The target is 6-carboxy-5,6,7,8-tetrahydropterin synthase from Exiguobacterium.

Target sequence: MKNAPFLAPTSVEAKQDGSLIYCKHRVQIVKEVTFDAAHHLFDYDGKCRALHGHTYKLQMGISGFLDNRGMTLDFGDLKAIFKEELEPYLDHRYLNESLPYMNTTAENMCYWIFEQLAKHLPDERDVRVEFVKLYETPTSYAEFRREWLVD

Starting minibinder sequence: DRLIEQIKNPKVKRAAEKAAAVLPGYESVLVFEGEADPDVVMLFYENAQGKIILFTYNKKTGILKNDGVIIQ

Predicted starting complex, target first:
């Protein structure tokens, strides 16, 4: 019965019947960004001298219940969180300096990104990080998923 | 093997020379032209102690920076 077209918020009928909310289920969005950085990786014997650059591709999977605009989280707000809280450590950086407490493997960086996102997401509508996927090359990535958290 | 003389792009080479002029004791440069921002070249300078200093050079604007500071 409620298959009527979406009505603009300025419509009197739409405002009064509350039909602006279409989906009442949790929905996941994914935002993809890229960044350029370089690092040393350390070997098992402590030998790793070659500085290497990568173009990383990052996918951020966020889920939650929709707001009254029909969004889990505005993609622009997710981009802003990345720019403000993550990008200063990642893009155009020597990663060993900006992330000094880890060997900067894709796995460690992937988890660090998950952790920072979880810390800075809005506390509303059960918005949460579902996964992070970090490509170190076009064909090689690390992934961390919410269900893999340990106590 | 990572010498400024080996840089082929003349604008990038001049930017690397400008950066080197303010970096006494840095022996090599890694030039990285990433795909995330194709206008920006990253210049990683390494000294004998393994310290890394990063300059960015924007090929469209001609602006060379270190840590937010424009290098003239």
């Amino acid at each position: 019965m409620k298959n009527a077209p979406f009505l603009a918020p300025t419509s009197v009928e739409a405002k009064q019947d509350g039909s602006l909310i279409y989906c009442k289920h949790r929905v996941q969005i994914v935002k993809e960004v890229t960044f350029d950085a370089a690092h040393h990786l350390f070997d098992y014997d402590g030998k790793c001298r070659a500085l290497h650059g990568h173009t990383y591709k990052l996918q951020m999977g966020i889920s939650g219940f929709l707001d009254n605009r029909g969004m889990t989280l505005d993609f622009g707000d997710l981009k802003a969180i990345f720019k403000e809280e993550l990008e200063p450590y990642l893009d155009h950086r020597y990663l060993n300096e900006s992330l000094p407490y880890m060997n900067t493997t894709a796995e460690n960086m992937c988890y660090w990104i998950f952790e920072q996102l979880a810390k800075h997401l809005p506390d509303e509508r059960d918005v949460r990080v579902e996964f992070v996927k970090l490509y170190e090359t076009p064909t090689s990535y690390a992934e961390f998923r919410r269900e893999w958290l340990v106590d | 093997d990572r010498l400024i003389e080996q840089i082929k792009n003349p604008k990038v080479k001049r930017a690397a020379e400008k950066a080197a002029a303010v970096l006494p004791g840095y022996e090599s440069v890694l030039v990285f032209e990433g795909e995330a921002d194709p206008d920006v070249v990253m210049l990683f300078y390494e000294n004998a102690q393994g310290k890394i200093i990063l300059f960015t050079y924007n090929k469209k604007t001609g602006i060379l920076k270190n840590d937010g500071v424009i290098i003239q």

All structures and binding outcomes here are computed predictions, not measurements.

Round 1 swaps the binder's phenylalanine 32 to serine and methionine 42 to tyrosine. Phe32, on the first strand, packs against the target's Asp36, Gly53 and His54, while Met42, on the second, meets its Asp36 and His92. The modelled interaction gets much weaker, and the starting design remains the reference, the best so far. No reliable pose emerges. Serine may leave a gap, or tyrosine may crowd its neighbours.

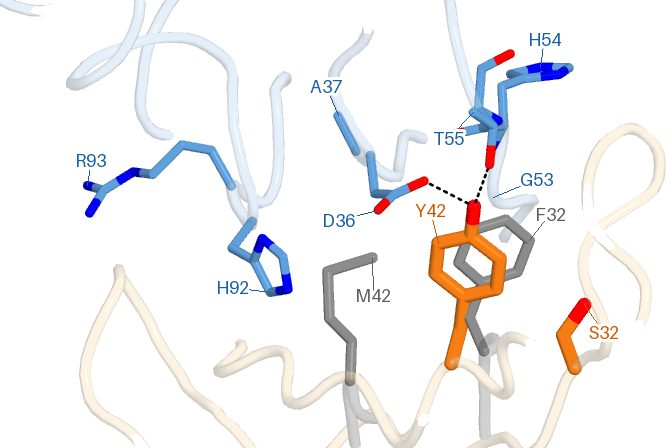
Phenylalanine 32 to serine and methionine 42 to tyrosine near the target's Asp36, His54 and His92, with old side chains gray, new ones orange and target residues blue. Here and below, any dashes link polar atoms that lie close in one sampled model; the discussion ignores those that don't recur across predictions.

Round 2 changes glutamate 35 to threonine and isoleucine 52 to tryptophan. The binder's Glu35, in a loop, makes backbone hydrogen bonds to the target's Asp36 and Thr55 and packs on the latter. Its third-strand Ile52 touches the target's His40 and Tyr94. Predicted binding weakens sharply, with no dependable pose. Branched threonine could strain the loop, or tryptophan could be too bulky.

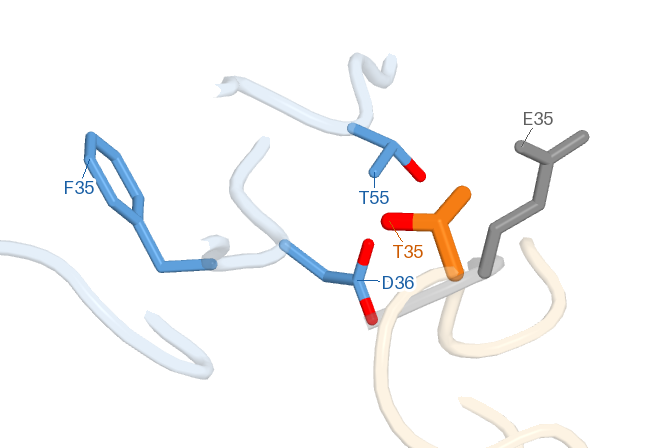
Glutamate 35 to threonine, overlaid on the reference pose beside the target's Phe35, Asp36 and Thr55.

In round 3, glycine 68 goes to asparagine at a binder loop position with no steady target contact. The modelled interaction is far weaker, and the binder cannot be placed with confidence. Contacts do not explain this, though the fold may need glycine's backbone freedom.

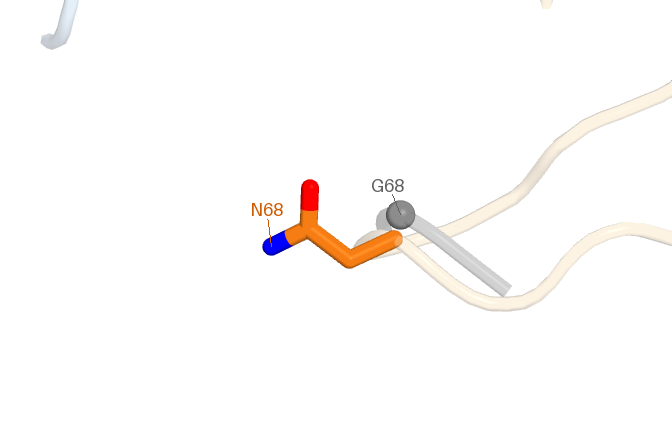
Glycine 68 to asparagine, overlaid on the reference pose, with no target residue close enough to draw.

Round 4 combines methionine 42 to tyrosine with isoleucine 52 to glutamine. The old residues rest on the target's Asp36 and His92, and its His40 and Tyr94, respectively. Computed binding drops steeply, leaving no trustworthy pose. Both variants carrying Tyr42 fare badly, suggesting the ring fits poorly, but neither isolates it, and polar glutamine may also spoil the packing.

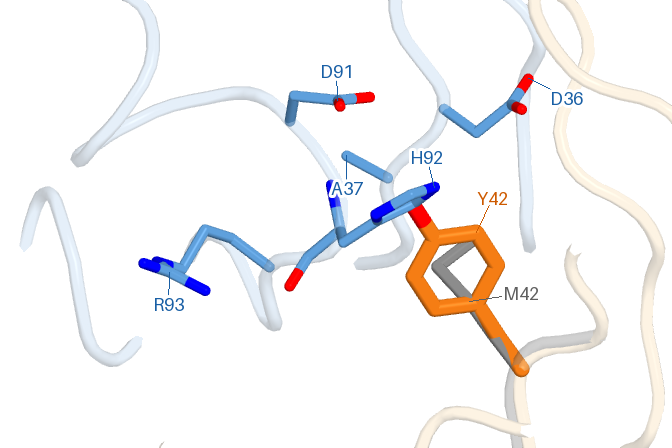
Methionine 42 to tyrosine, overlaid on the reference pose near the target's Asp36, His92 and Arg93.

Round 5 swaps arginine 2 to glutamate. This binder loop residue hydrogen-bonds to the backbone of the target's Leu51. The modelled interaction is about the same, so the reference stays. Glu2 makes no steady contact, and the binder's Leu54 leaves the target's His92. Neither contact seems essential.

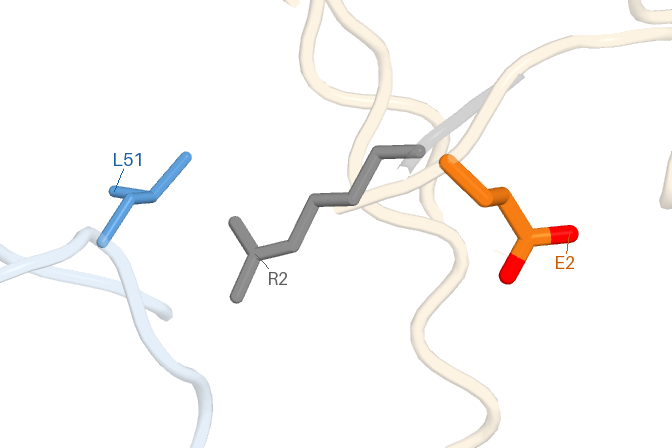
Arginine 2 to glutamate beside the target's Leu51.

Round 6 takes phenylalanine 32 to leucine and isoleucine 52 to leucine. Phe32 covers the target's Asp36, Gly53 and His54, and Ile52 reaches its His40 and Tyr94. The result is a much weaker modelled interaction. Leu32 keeps only Gly53, while Leu52 packs on the target's Leu51 and Tyr94. The binder also loses Arg2's hydrogen bond and Leu54's packing on the target's His92 and Arg93. Losing the broad aromatic face is a plausible cause, although the other swap may contribute.

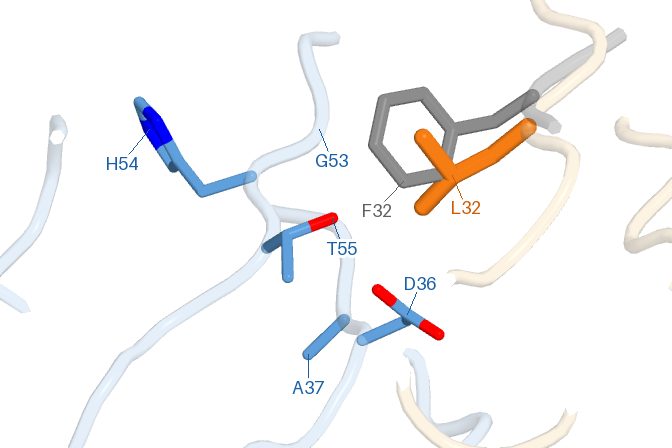
Phenylalanine 32 to leucine near the target's Asp36, Gly53 and His54.

Round 7 changes valine 40 to asparagine on the binder's second strand, where valine packs against the target's His92. The modelled interaction gets weaker. Asn40 still touches His92 and adds a backbone hydrogen bond to it, while the binder's Leu54 loses that histidine. The new bond may not repay the loss of a nonpolar side chain well suited to strands.

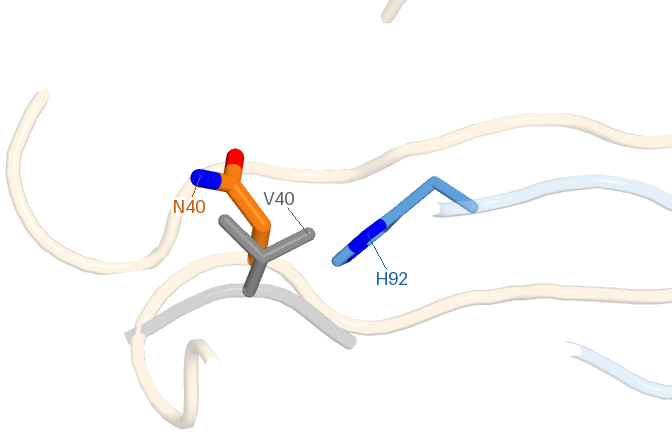
Valine 40 to asparagine beside the target's His92.

In round 8, glutamate 35 goes to glutamine. The binder's Glu35 packs on the target's Thr55 and bonds through the backbone to Thr55 and Asp36. The modelled interaction gets stronger, and this variant becomes the reference. Gln35 keeps all those contacts, though the binder's Leu54 slips off the target's His92. Glutamine probably helps by removing a negative charge near the target's acidic Asp36 while preserving the side chain's reach, which threonine in round 2 does not.

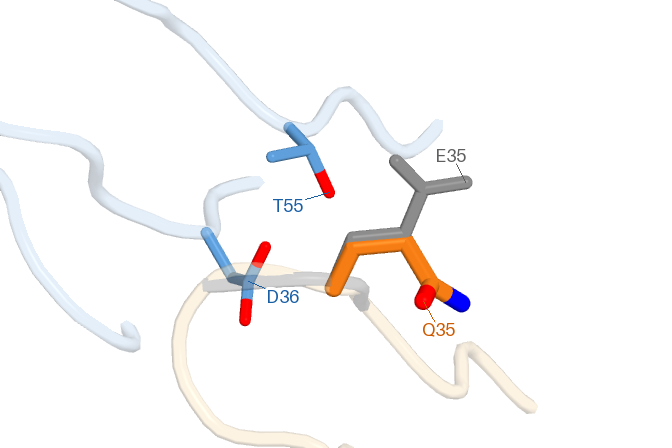
Glutamate 35 to glutamine beside the target's Asp36 and Thr55.

Round 9 swaps proline 38 to lysine and phenylalanine 44 to leucine. The binder's Pro38 lies in a loop without steady target contact, and its second-strand Phe44 packs on the target's Ala38, Leu51 and Tyr94. Predicted binding strengthens, and both swaps join Gln35 in the new reference. Leu44 keeps the same partners, Lys38 finds no lasting one, and the binder's Ile52 gains the target's Leu51. Leucine may allow snugger packing, or lysine may relax the loop, so neither swap can take the credit alone.

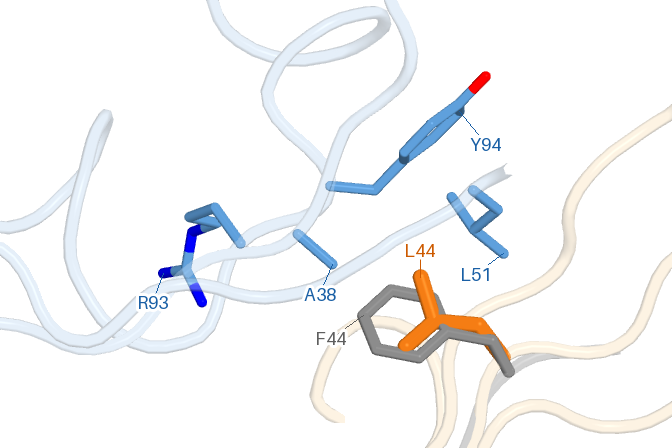
Phenylalanine 44 to leucine among the target's Ala38, Leu51, Arg93 and Tyr94.

Round 10 changes proline 24 to lysine in a binder loop that makes no steady contact at this position. The modelled interaction weakens greatly. Lys24 also stays clear of the target, but the binder adopts a different pose. Proline's rigidity may help hold the binding surface in shape.

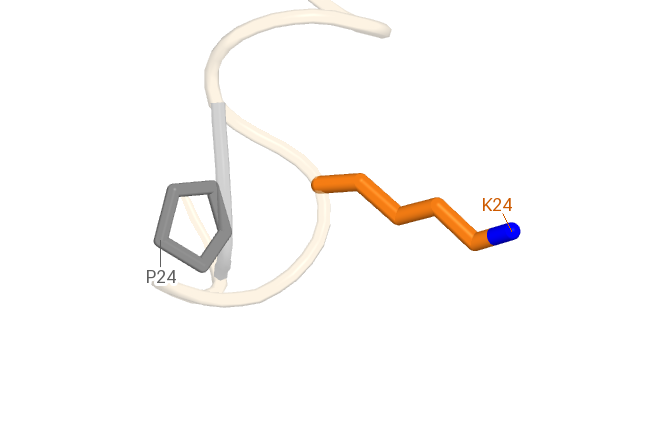
Proline 24 to lysine, with the old binder overlaid on the new pose and no target residue close enough to draw.

Round 11 takes threonine 56 to alanine on the binder's third strand, where threonine just grazes the target's His92. Computed binding is weaker. Ala56 has no steady contact, and although the binder's Leu54 regains His92, its Ala36, Met42 and Ile52 lose packing on the target's Asp36, Arg93 and Leu51, respectively. Threonine, a good strand former, may keep the sheet aligned.

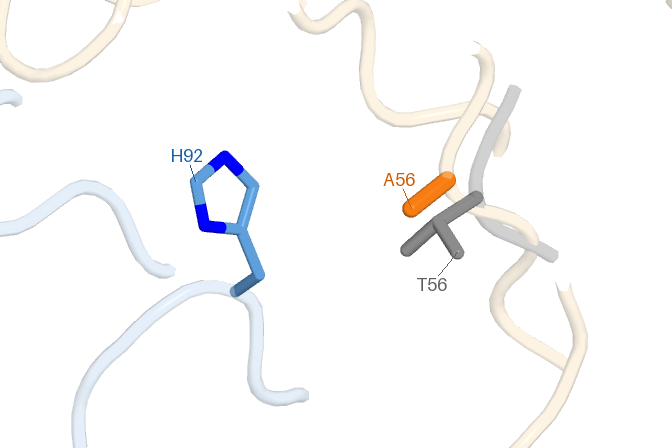
Threonine 56 to alanine near the target's His92.

Round 12 pairs leucine 30 to alanine with threonine 56 to alanine. The binder's first-strand Leu30 packs on the target's Leu51 and His52, and Thr56 brushes its His92. This time the modelled interaction gets far weaker. Ala30 scarcely reaches Leu51, Ala56 packs on His92, and Arg2's hydrogen bond disappears. The binder's Phe32 shifts from the target's Asp36 and His54 toward its Ala38, Leu51 and His52. Since Ala56 alone costs less, the space left by leucine probably adds to the damage.

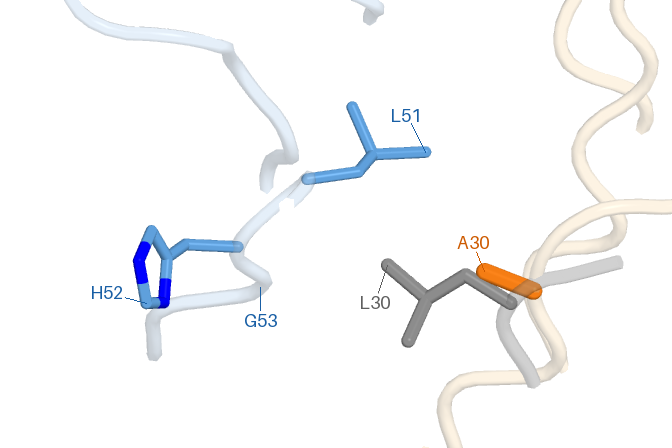
Leucine 30 to alanine near the target's Leu51, His52 and Gly53.

In round 13, alanine 36 goes to isoleucine. This binder loop residue nestles against the target's Thr34, Phe35 and Asp36, with a backbone hydrogen bond to the aspartate. Predicted binding falls heavily, and no convincing pose is found. A larger, branched side chain likely prevents the close approach that backbone bonding requires.

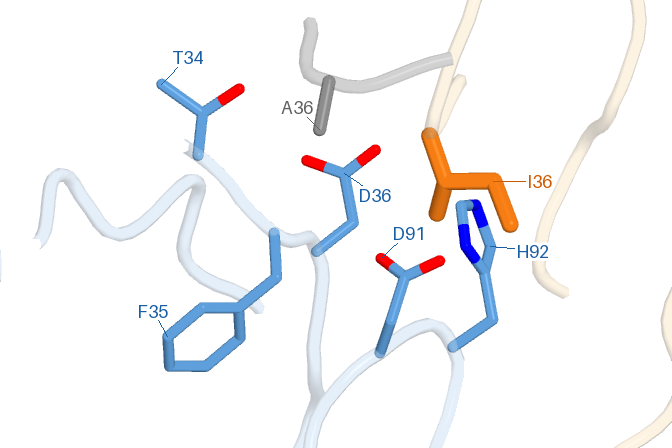
Alanine 36 to isoleucine, overlaid on the reference pose near the target's Thr34, Phe35, Asp36 and His92.

Round 14 swaps glycine 34 to glutamate and aspartate 37 to glutamate in that same binder loop. Gly34 lightly touches the target's Asp36 and Thr55, and Asp37 makes a backbone hydrogen bond to that aspartate. The modelled interaction becomes much weaker, with the pose uncertain. Glu34 would bring bulk and negative charge near the target's Asp36, though the longer Glu37 could also disturb the loop.

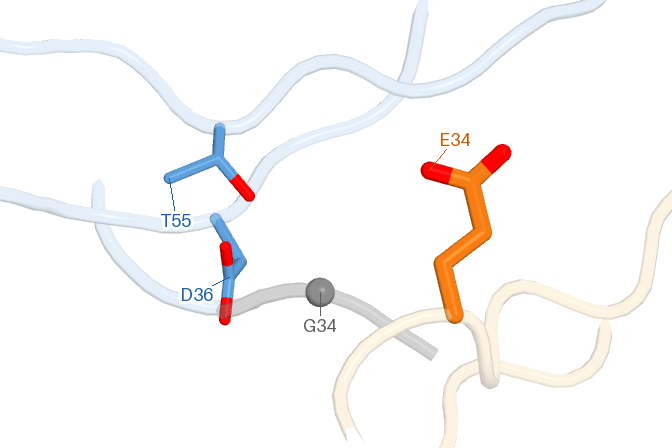
Glycine 34 to glutamate, overlaid on the reference pose beside the target's Asp36 and Thr55.

Round 15 changes serine 28 to leucine and tyrosine 45 to phenylalanine, on the binder's first and second strands. Neither old residue steadily touches the target. The modelled interaction holds roughly level, and the reference is retained. The new residues make no steady contact either, which may explain the tolerance. The binder's Arg2 and Ile52 both lose the target's Leu51 at little apparent cost.

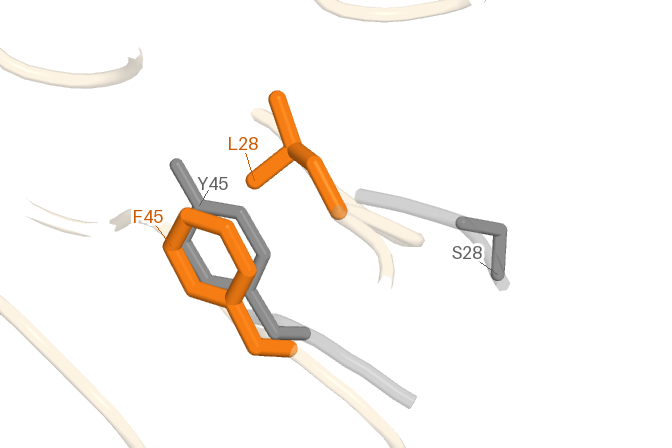
Serine 28 to leucine and tyrosine 45 to phenylalanine, with no target residue close enough to draw.

Round 16 takes leucine 30 to tyrosine, where the binder's leucine lies against the target's Leu51 and His52. Predicted binding is essentially unchanged, and the swap is not carried forward. Tyr30 keeps both contacts and adds a hydrogen bond to the backbone of the target's Gly53. Covering this patch seems to be what matters, and the extra bond may merely replace one to water.

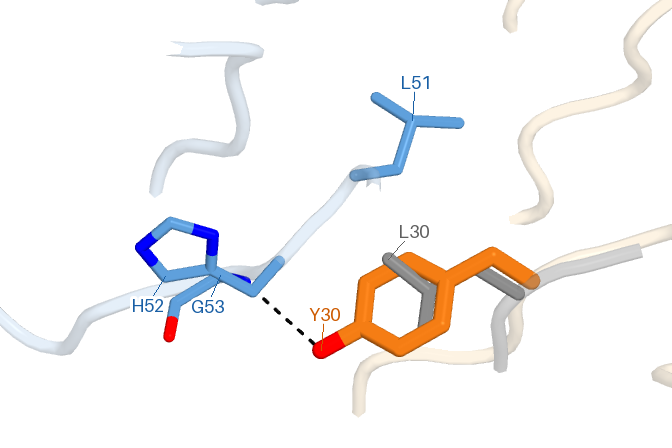
Leucine 30 to tyrosine beside the target's Leu51, His52 and Gly53.

Round 17 swaps glycine 34 to asparagine and leucine 54 to alanine. The binder's Gly34 skims the target's Asp36 and Thr55, while its third-strand Leu54 packs on the target's Arg93 and Tyr94. The modelled interaction gets much weaker, and no reliable pose remains. Asparagine may crowd the loop, or alanine may give up needed packing.

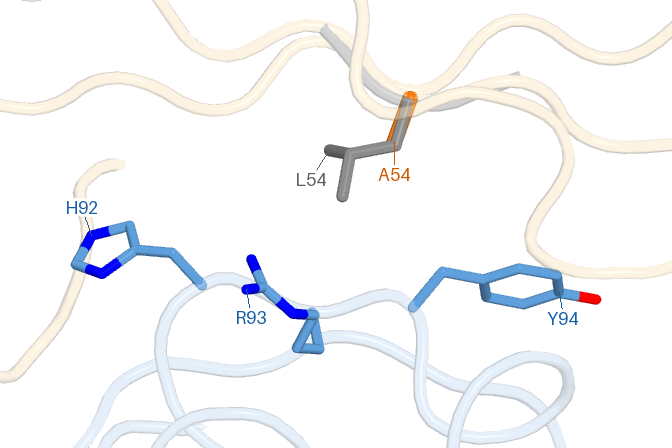
Leucine 54 to alanine, overlaid on the reference pose near the target's His92, Arg93 and Tyr94.

The best design overall is the reference from round 9, carrying glutamate 35 to glutamine, proline 38 to lysine and phenylalanine 44 to leucine. Its modelled interaction is far stronger than the starting design's, and its interface is predicted with confidence.

Final sequence: DRLIEQIKNPKVKRAAEKAAAVLPGYESVLVFEGQADKDVVMLLYENAQGKIILFTYNKKTGILKNDGVIIQ

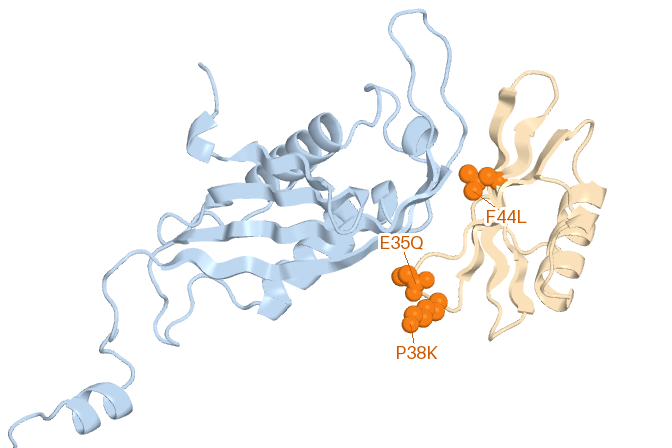
The whole final complex, with the target pale blue, the binder pale orange and side chains that differ from the start as orange spheres.

Against this target, the predictions favor a binder loop that makes backbone hydrogen bonds to the target's Asp36 and Thr55, with neutral glutamine at binder position 35, small alanine at 36 and aspartate at 37. Beside it, they favor largely nonpolar strand residues. The binder's Phe32 covers the target's Asp36, Gly53 and His54, and leucine or tyrosine at 30 covers its Leu51 and His52. The binder's Val40 and Met42 meet the target's His92, while its Leu44, Ile52 and Leu54 gather around the target's Tyr94.

The predictions argue against adding bulk at binder position 36, putting asparagine at 40, or replacing Pro24, Thr56 or Gly68 with the residues tried, even though these three have little or no target contact. Evidence from paired swaps also cautions, less firmly, against shrinking positions 30, 32 or 54, placing tyrosine at 42, or replacing Gly34 or Ile52. An added hydrogen bond alone does not guarantee stronger predicted binding.